Mutating a minibinder against a bacterial EthD domain-containing protein

The target was a bacterial EthD domain-containing protein with this sequence: MSKKIKLVALLKSKPGMTREEFKKRWVDQHALMPAKWKNIKGYTINIAIDEYQEIKGDLPYNGTAELYWDSLAEMQEDFATDEAKLAGADADEFTILRDHVYTEEFIIKPLK

The starting minibinder had this sequence: SFAAARGLDPATRKRVLSRRLSRLIQRVKASELTPAEARREAERVAERMKREAGIDDRSADVVVAPHFAV

The two are predicted to dock like this:
């Protein structure tokens, strides 16, 4: 039985981008690329909320994305495409840092 | 030569590429490279391994892509 894969991508915007600019560039523009990938089963983007940025100062990341596949093989198939290369290059245009954690998800309390 | 052939096996090639990729990521975290610069360097290393060592495109992609993904 193959393990389902969740990628947790952590993104830091380029200096000088506002939260609204980063949100629009990522959610409204960049996200259209991975959303079309053959094997993706889910895709969510999370933008850091303002309330805690004022308290904690500069965050190491300004948001996260979560991408889901039914297996490592299906994820690797999507990554081995020109579309994936273009999406990664597009992310380079508005971020100064990205980190990637490839995970097996365990749902403790499901979303309503 | 047998010694030369051992230096070109797929596991050794992947190990060398992975170490170079790790160094590129460290330089991005240290602000010595941009993500785009690191991607270009990683692609050059992968192309050289394909041309000189016969690693196919898919094998190179599954090593490189996880470090430079969306």
């Amino acid at each position: 039985m193959s393990k389902k894969i969740k990628l947790v991508a952590l993104l830091k915007s380029k200096p000088g981008m506002t939260r609204e600019e980063f949100k629009k560039r990522w959610v409204d523009q960049h996200a259209l690329m991975p959303a079309k990938w053959k094997n993706i089963k889910g895709y969510t983007i999370n933008i850091a909320i303002d309330e805690y940025q004022e308290i904690k100062g500069d965050l190491p990341y300004n948001g996260t994305a979560e991408l889901y596949w039914d297996s490592l093989a299906e994820m690797q198939e999507d990554f081995a495409t020109d579309e994936a290369k273009l999406a990664g290059a597009d992310a380079d245009e508005f971020t100064i840092l990205r980190d990637h954690v490839y995970t097996e998800e365990f749902i403790i309390k499901p979303l309503k | 030569s047998f010694a030369a052939a051992r230096g070109l096996d797929p596991a050794t090639r992947k190990r060398v590429l992975s170490r170079r990729l790790s160094r590129l990521i460290q330089r991005v975290k240290a602000s010595e490279l941009t993500p785009a610069e690191a991607r270009r360097e990683a692609e050059r290393v992968a192309e050289r391994m394909k041309r000189e060592a016969g690693i196919d495109d898919r094998s190179a992609d599954v090593v490189v892509a996880p470090h430079f993904a969306v």

All structures and binding outcomes described here were computed predictions, not measured results.

The first variant carried K29H in binder helix 1, where the lysine had formed a salt bridge with target D99. The calculation strongly disfavored it, and the parent sequence, meaning the best design so far, was kept. No reliable bound structure emerged, perhaps because this interface depended on the charge pair.

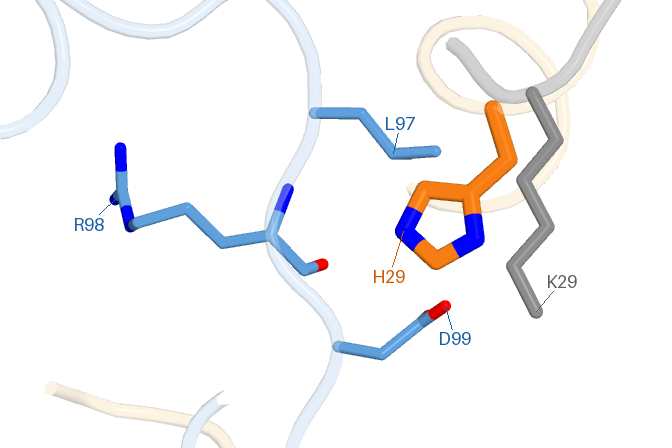
K29H is overlaid on the parent's pose near target L97, R98 and D99, with the old side chain gray, the new one orange and target residues blue. Here and below, any dashes link polar atoms that lie close in one sampled model; a bond that most other predictions lack is treated as absent in the text.

The next variant combined R13K, V62A and P66M. Binder R13 had no lasting target contact; in helix 3, V62 touched target Q76, and P66 lay against target Y102 with a backbone hydrogen bond to it. This was a far better predicted binder and became the parent sequence. K13 and A62 behaved like their predecessors, whereas M66 kept the Y102 contacts and also reached target M75 and F79. Binder H67 gained a backbone hydrogen bond to target H100, and some packing elsewhere was lost. A flexible methionine filling a hydrophobic patch is a plausible explanation, but the mutations were not tested separately.

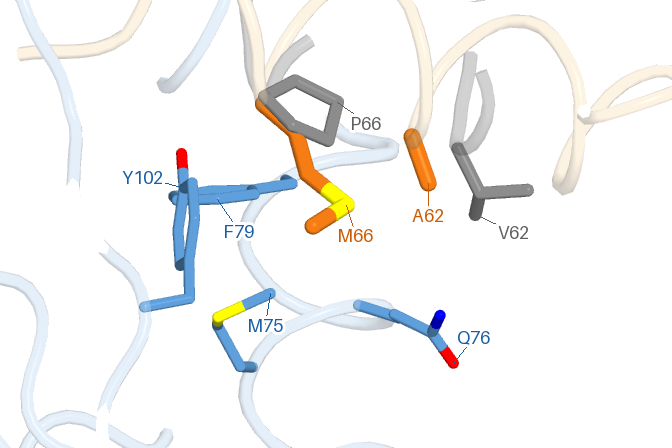
P66M and V62A are shown with target M75, Q76, F79 and Y102.

K29H was then made in the new parent, again replacing the lysine paired with target D99. It was predicted to be helpful and was carried forward. H29 hydrogen-bonded to D99 and rested against target L97. With a firmer predicted hold elsewhere, the binder could probably afford to trade a salt bridge for ring packing. The same mutation can have opposite effects in different backgrounds.

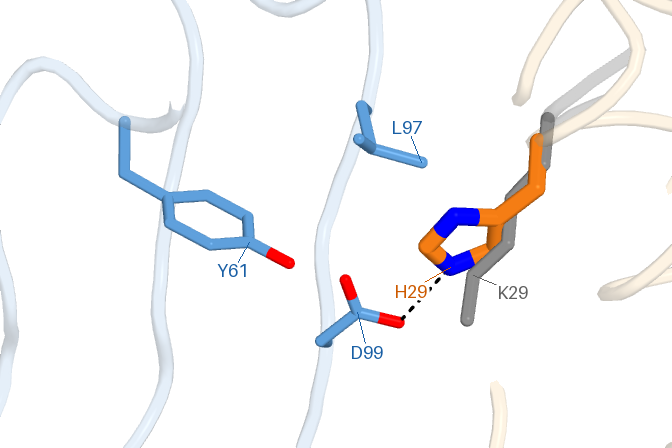
K29H is shown with target Y61, L97 and D99.

R39Y, M66Y and V70Y came together. R39, in binder helix 2, had touched target A89 and formed a salt bridge with D92; M66 had covered target M75, F79 and Y102; and the terminal V70 had nestled against target A9 and L67. The variant was strongly disfavored and could not be placed reliably on the target. Crowding by the rings or loss of the salt bridge could have been responsible.

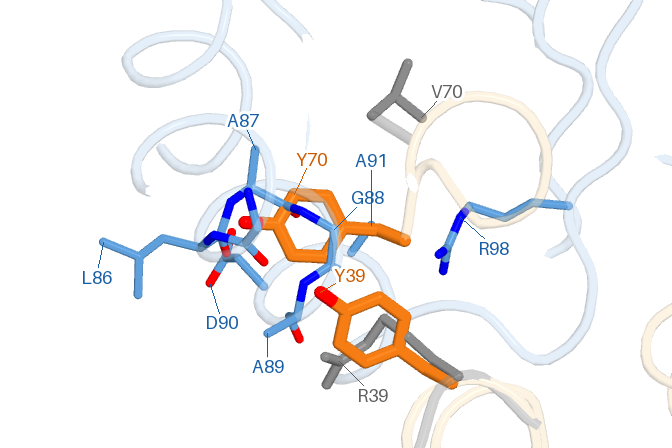
V70Y and R39Y are overlaid on the parent's pose near target K85 through A91 and R98.

Another variant carried R58D, D61K and A69D. In binder helix 3, R58 had touched target A80 and D61 had paired with target K85. In the tail, A69 had contacted target F79 and made backbone hydrogen bonds to R98 and H100. The result was a poorer predicted binder and was dropped. D58 still touched A80, K61 found a salt bridge with target D82, and D69 shifted toward target A84, K85 and G88. Charge may have been unwelcome beside the F79 ring, though no mutation could be singled out.

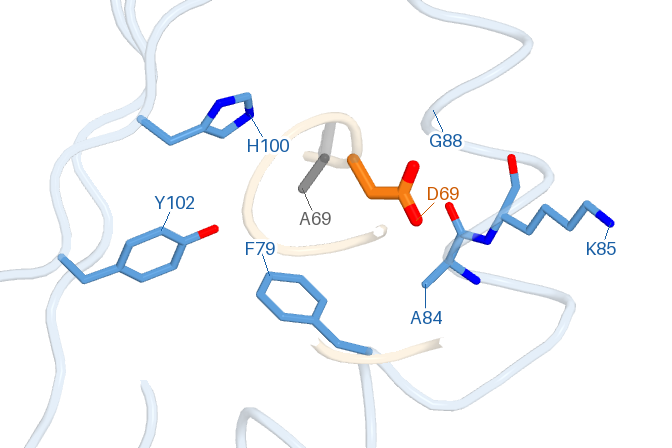
A69D is shown with target F79, A84, K85, G88, H100 and Y102.

V28A shortened a helix 1 side chain that had only grazed target I96 and L97. It was predicted to be harmful. A28 grazed only I96, and the hydrogen bond from binder H29 to target D99 disappeared, as did the packing of binder A36 and R58. The valine may have helped position its neighbors despite making little contact itself.

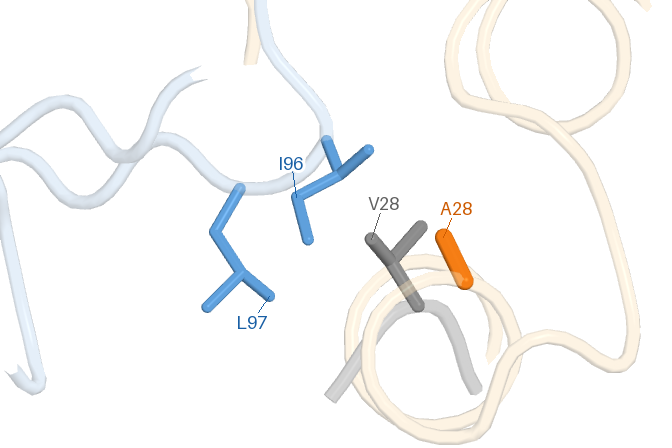
V28A is shown beside target I96 and L97.

R58D was next made alone, at the arginine lying against target A80. The calculation was indifferent, and the parent sequence stayed. D58 preserved that contact, suggesting that the earlier triple variant had suffered from D61K, A69D or the combination.

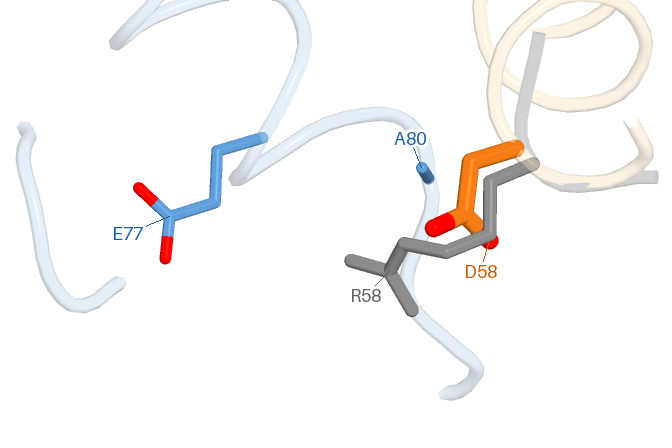
R58D is shown with target E77 and A80.

A62Y put a large ring where the binder's alanine had touched target Q76. It was predicted to be harmless, without earning a place in the parent. Y62 reached target M75 and F79 as well as Q76, but binder M66 lost M75 and binder R58 lost target A80. The tyrosine apparently redistributed packing more than it added any.

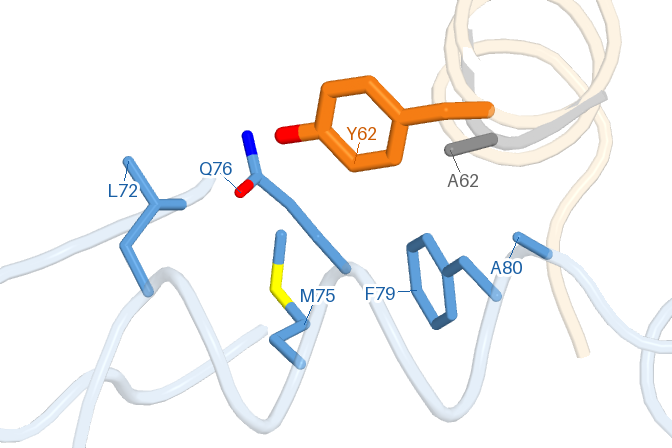
A62Y is shown with target L72, M75, Q76, F79 and A80.

R39L, H67N and V70A were then combined. Binder R39 had paired with target D92, H67 had made a backbone hydrogen bond to target H100, and V70 had contacted target A9 and L67. This was a far poorer predicted binder, with no dependable bound structure. Losing the charge pair and shrinking the terminal side chain were both possible causes.

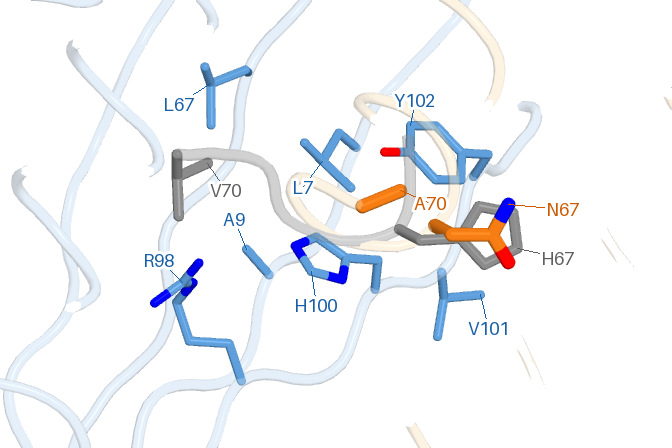
V70A and H67N are overlaid on the parent's pose near target L7, A9, L67, R98, H100 and Y102.

R39I changed only the arginine that touched target A89 and paired with D92. The calculation strongly disfavored it and again found no convincing way to dock the binder. Tyrosine, leucine and isoleucine at this position had now all accompanied large losses, and this single mutation suggested why: none could supply arginine's long reach and positive charge toward D92.

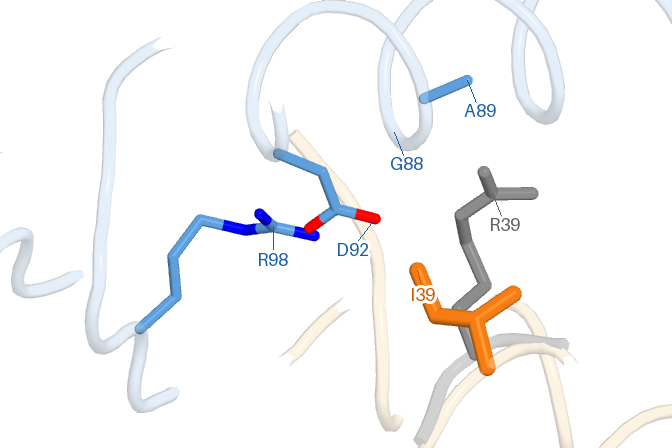
R39I is shown with target G88, A89, D92 and R98.

F68R altered the end of binder helix 3, where the phenylalanine had made a backbone hydrogen bond to target R98. It was predicted to be very harmful, leaving the binding arrangement unresolved. A backbone contact does not explain a side-chain preference; the ring may have supported the binder's local structure, or the new charge may have repelled R98.

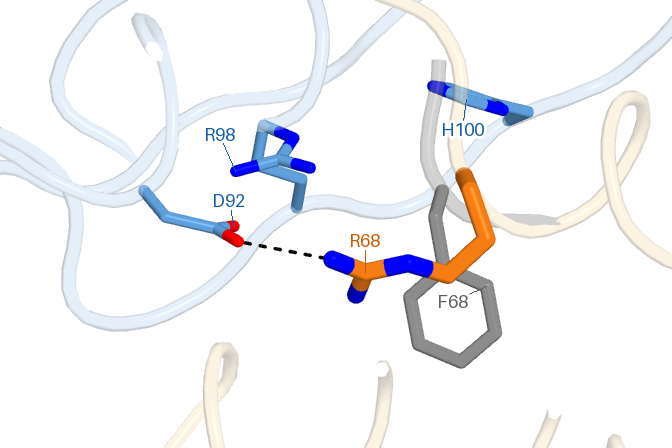
F68R is shown with target D92, R98 and H100.

A65G removed a helix 3 methyl group that had rested on target F79. The calculation favored this variant, and it became the parent sequence. G65 scarcely reached F79, but binder A69 gained contact with target A84 and a backbone-to-backbone hydrogen bond with target G88, which binder R39 now touched too. Some contacts were lost, including the salt bridge from binder D61 to target K85. Glycine usually destabilizes a helix, but here its small size or flexibility may have let the tail settle better.

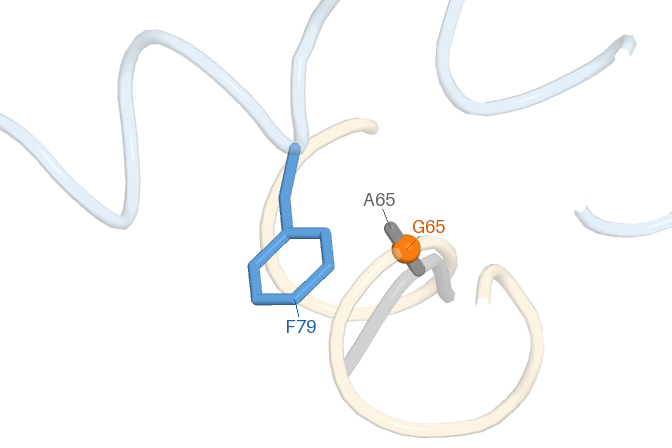
A65G is shown beside target F79.

H67F replaced a binder histidine that by now only brushed target H100. Predicted binding was essentially unchanged, so the histidine was retained. F67 made equally little contact, suggesting that neither ring contributed much. The salt bridge between binder D61 and target K85 returned without evident benefit.

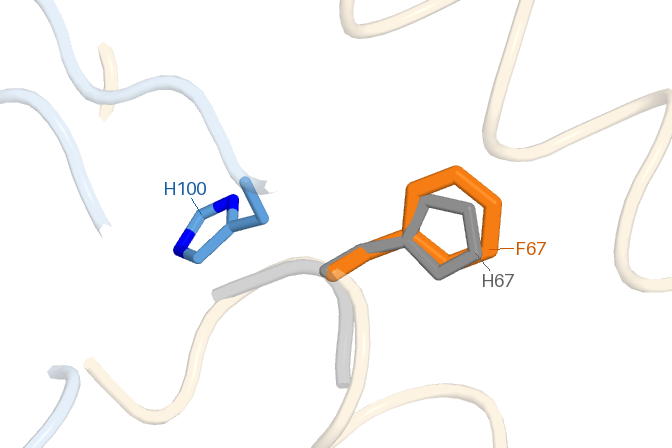
H67F is shown beside target H100.

V28L enlarged the binder valine at the edge of target I96 and L97. It was strongly disfavored. L28 made fuller contact with L97 and binder D61 regained its salt bridge, but binder A69 lost its backbone hydrogen bond with target G88. Since alanine had also been poorer, valine's size and branching probably suited the way the binder sat on the target.

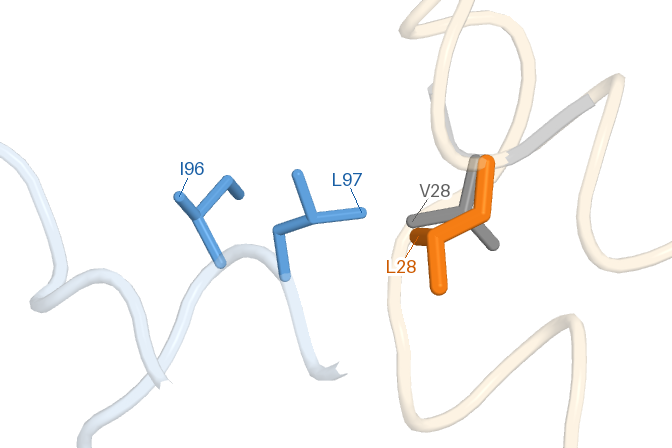
V28L is shown with target I96 and L97.

V45D introduced a charge in binder helix 2, at a position with no persistent target contact. The mutation was predicted to be neutral and was not kept. D45 also stayed clear of the target, which likely explained the tolerance.

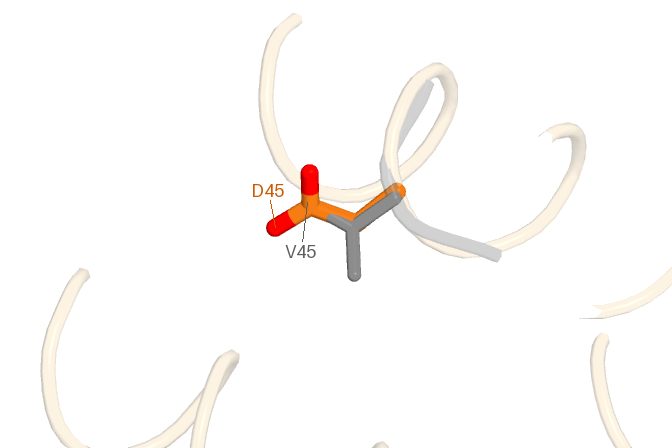
V45D is shown with no target residue near enough to draw.

A62S added a hydroxyl to the binder residue resting on target Q76. The calculation neither favored nor disfavored it, and alanine remained. S62 kept the contact and hydrogen-bonded to the Q76 backbone. Such a bond often just replaces one to water, which may be why it brought no gain.

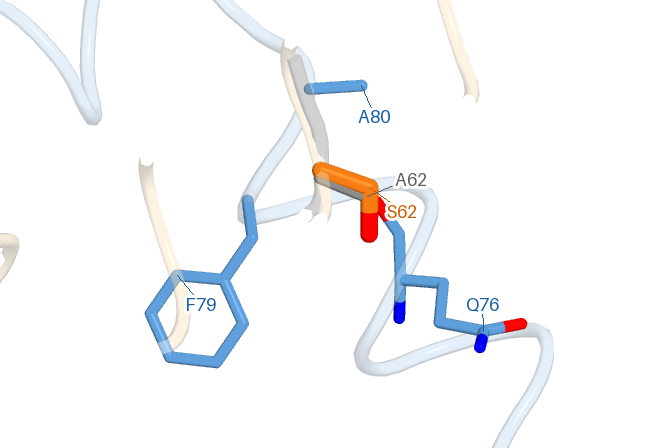
A62S is shown with target Q76, F79 and A80.

V70L lengthened the binder's terminal side chain, which in this parent sat among target L7, W37, L67 and F79 while its backbone bonded to R98 and H100. It was predicted to be harmless but was not adopted. L70 exchanged target L7 for P34 and kept the other contacts, so this hydrophobic pocket seemed to accept either branched side chain.

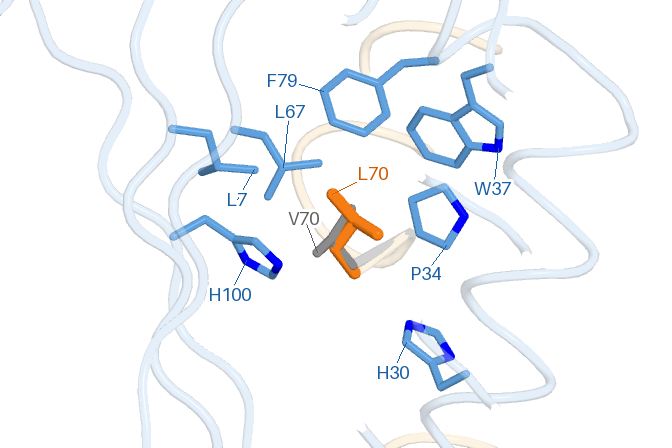
V70L is shown with target L7, H30, P34, W37, L67, F79 and H100.

A69L enlarged the neighboring tail residue, which had touched target F79 and A84 and bonded to the G88 backbone. The variant was a far poorer predicted binder. L69 still touched F79 and A84, but its backbone bonded to target H100 instead of G88, and binder V70 lost its backbone bond to target R98. The extra bulk probably displaced the tail, consistent with the poorer variant that had contained A69D.

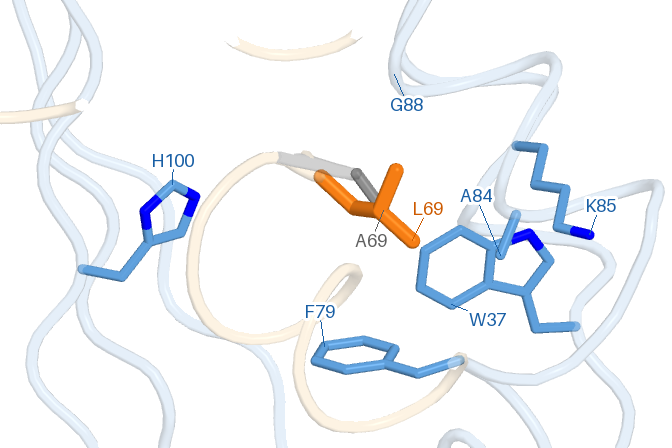
A69L is shown with target W37, F79, A84, K85, G88 and H100.

P35S replaced a proline in binder helix 2 that had leaned on target I96. Predicted binding stayed about level, and the parent sequence was kept. S35 hydrogen-bonded to target D92 and R98, and binder D61 again paired with target K85. These polar contacts seemingly just offset the lost packing.

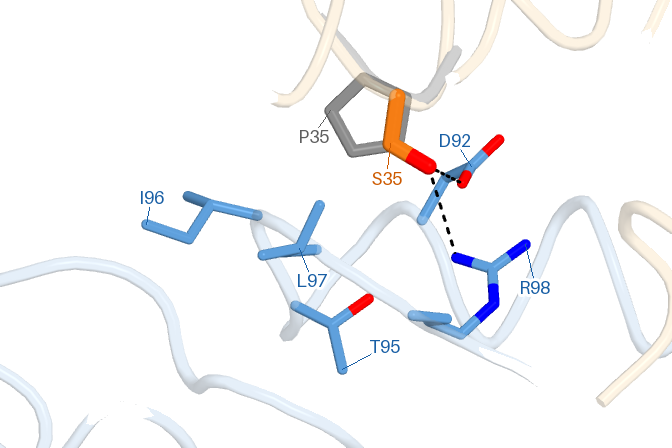
P35S is shown with target D92, T95, I96, L97 and R98.

The best design carried R13K, K29H, V62A, A65G and P66M, and was a far better predicted binder than the start, with a confidently modelled interface. Its sequence was: SFAAARGLDPATKKRVLSRRLSRLIQRVHASELTPAEARREAERVAERMKREAGIDDRSADAVVGMHFAV

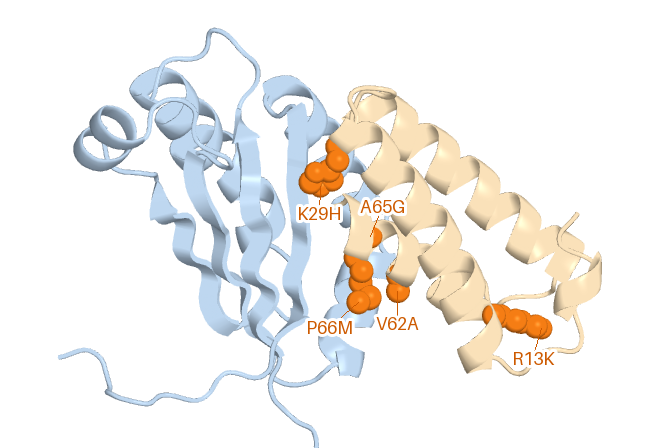
The whole final complex is shown with the target pale blue, the binder pale orange and side chains that differ from the start as orange spheres.

For this target, the predictions favored arginine at binder position 39 to pair with target D92, and a medium-sized hydrophobic residue, valine or leucine, at position 70 in the pocket around target W37, L67 and F79. Methionine at binder position 66 appeared to suit target M75, F79 and Y102, although its effect was never isolated. Glycine at binder position 65, phenylalanine at 68 and alanine at 69 were preferred, probably because they let the end of the chain make backbone hydrogen bonds to target G88, R98 and H100. Beside target L97 and D99, the calculation favored valine at binder position 28 and, once the rest of the interface had improved, histidine at 29.

The predictions argued against hydrophobic replacements for binder R39, arginine at 68, added bulk at 69 and resizing V28. Binder positions 35, 45, 58, 62 and 67 tolerated the single mutations tried, but extra contacts there did not improve predicted binding.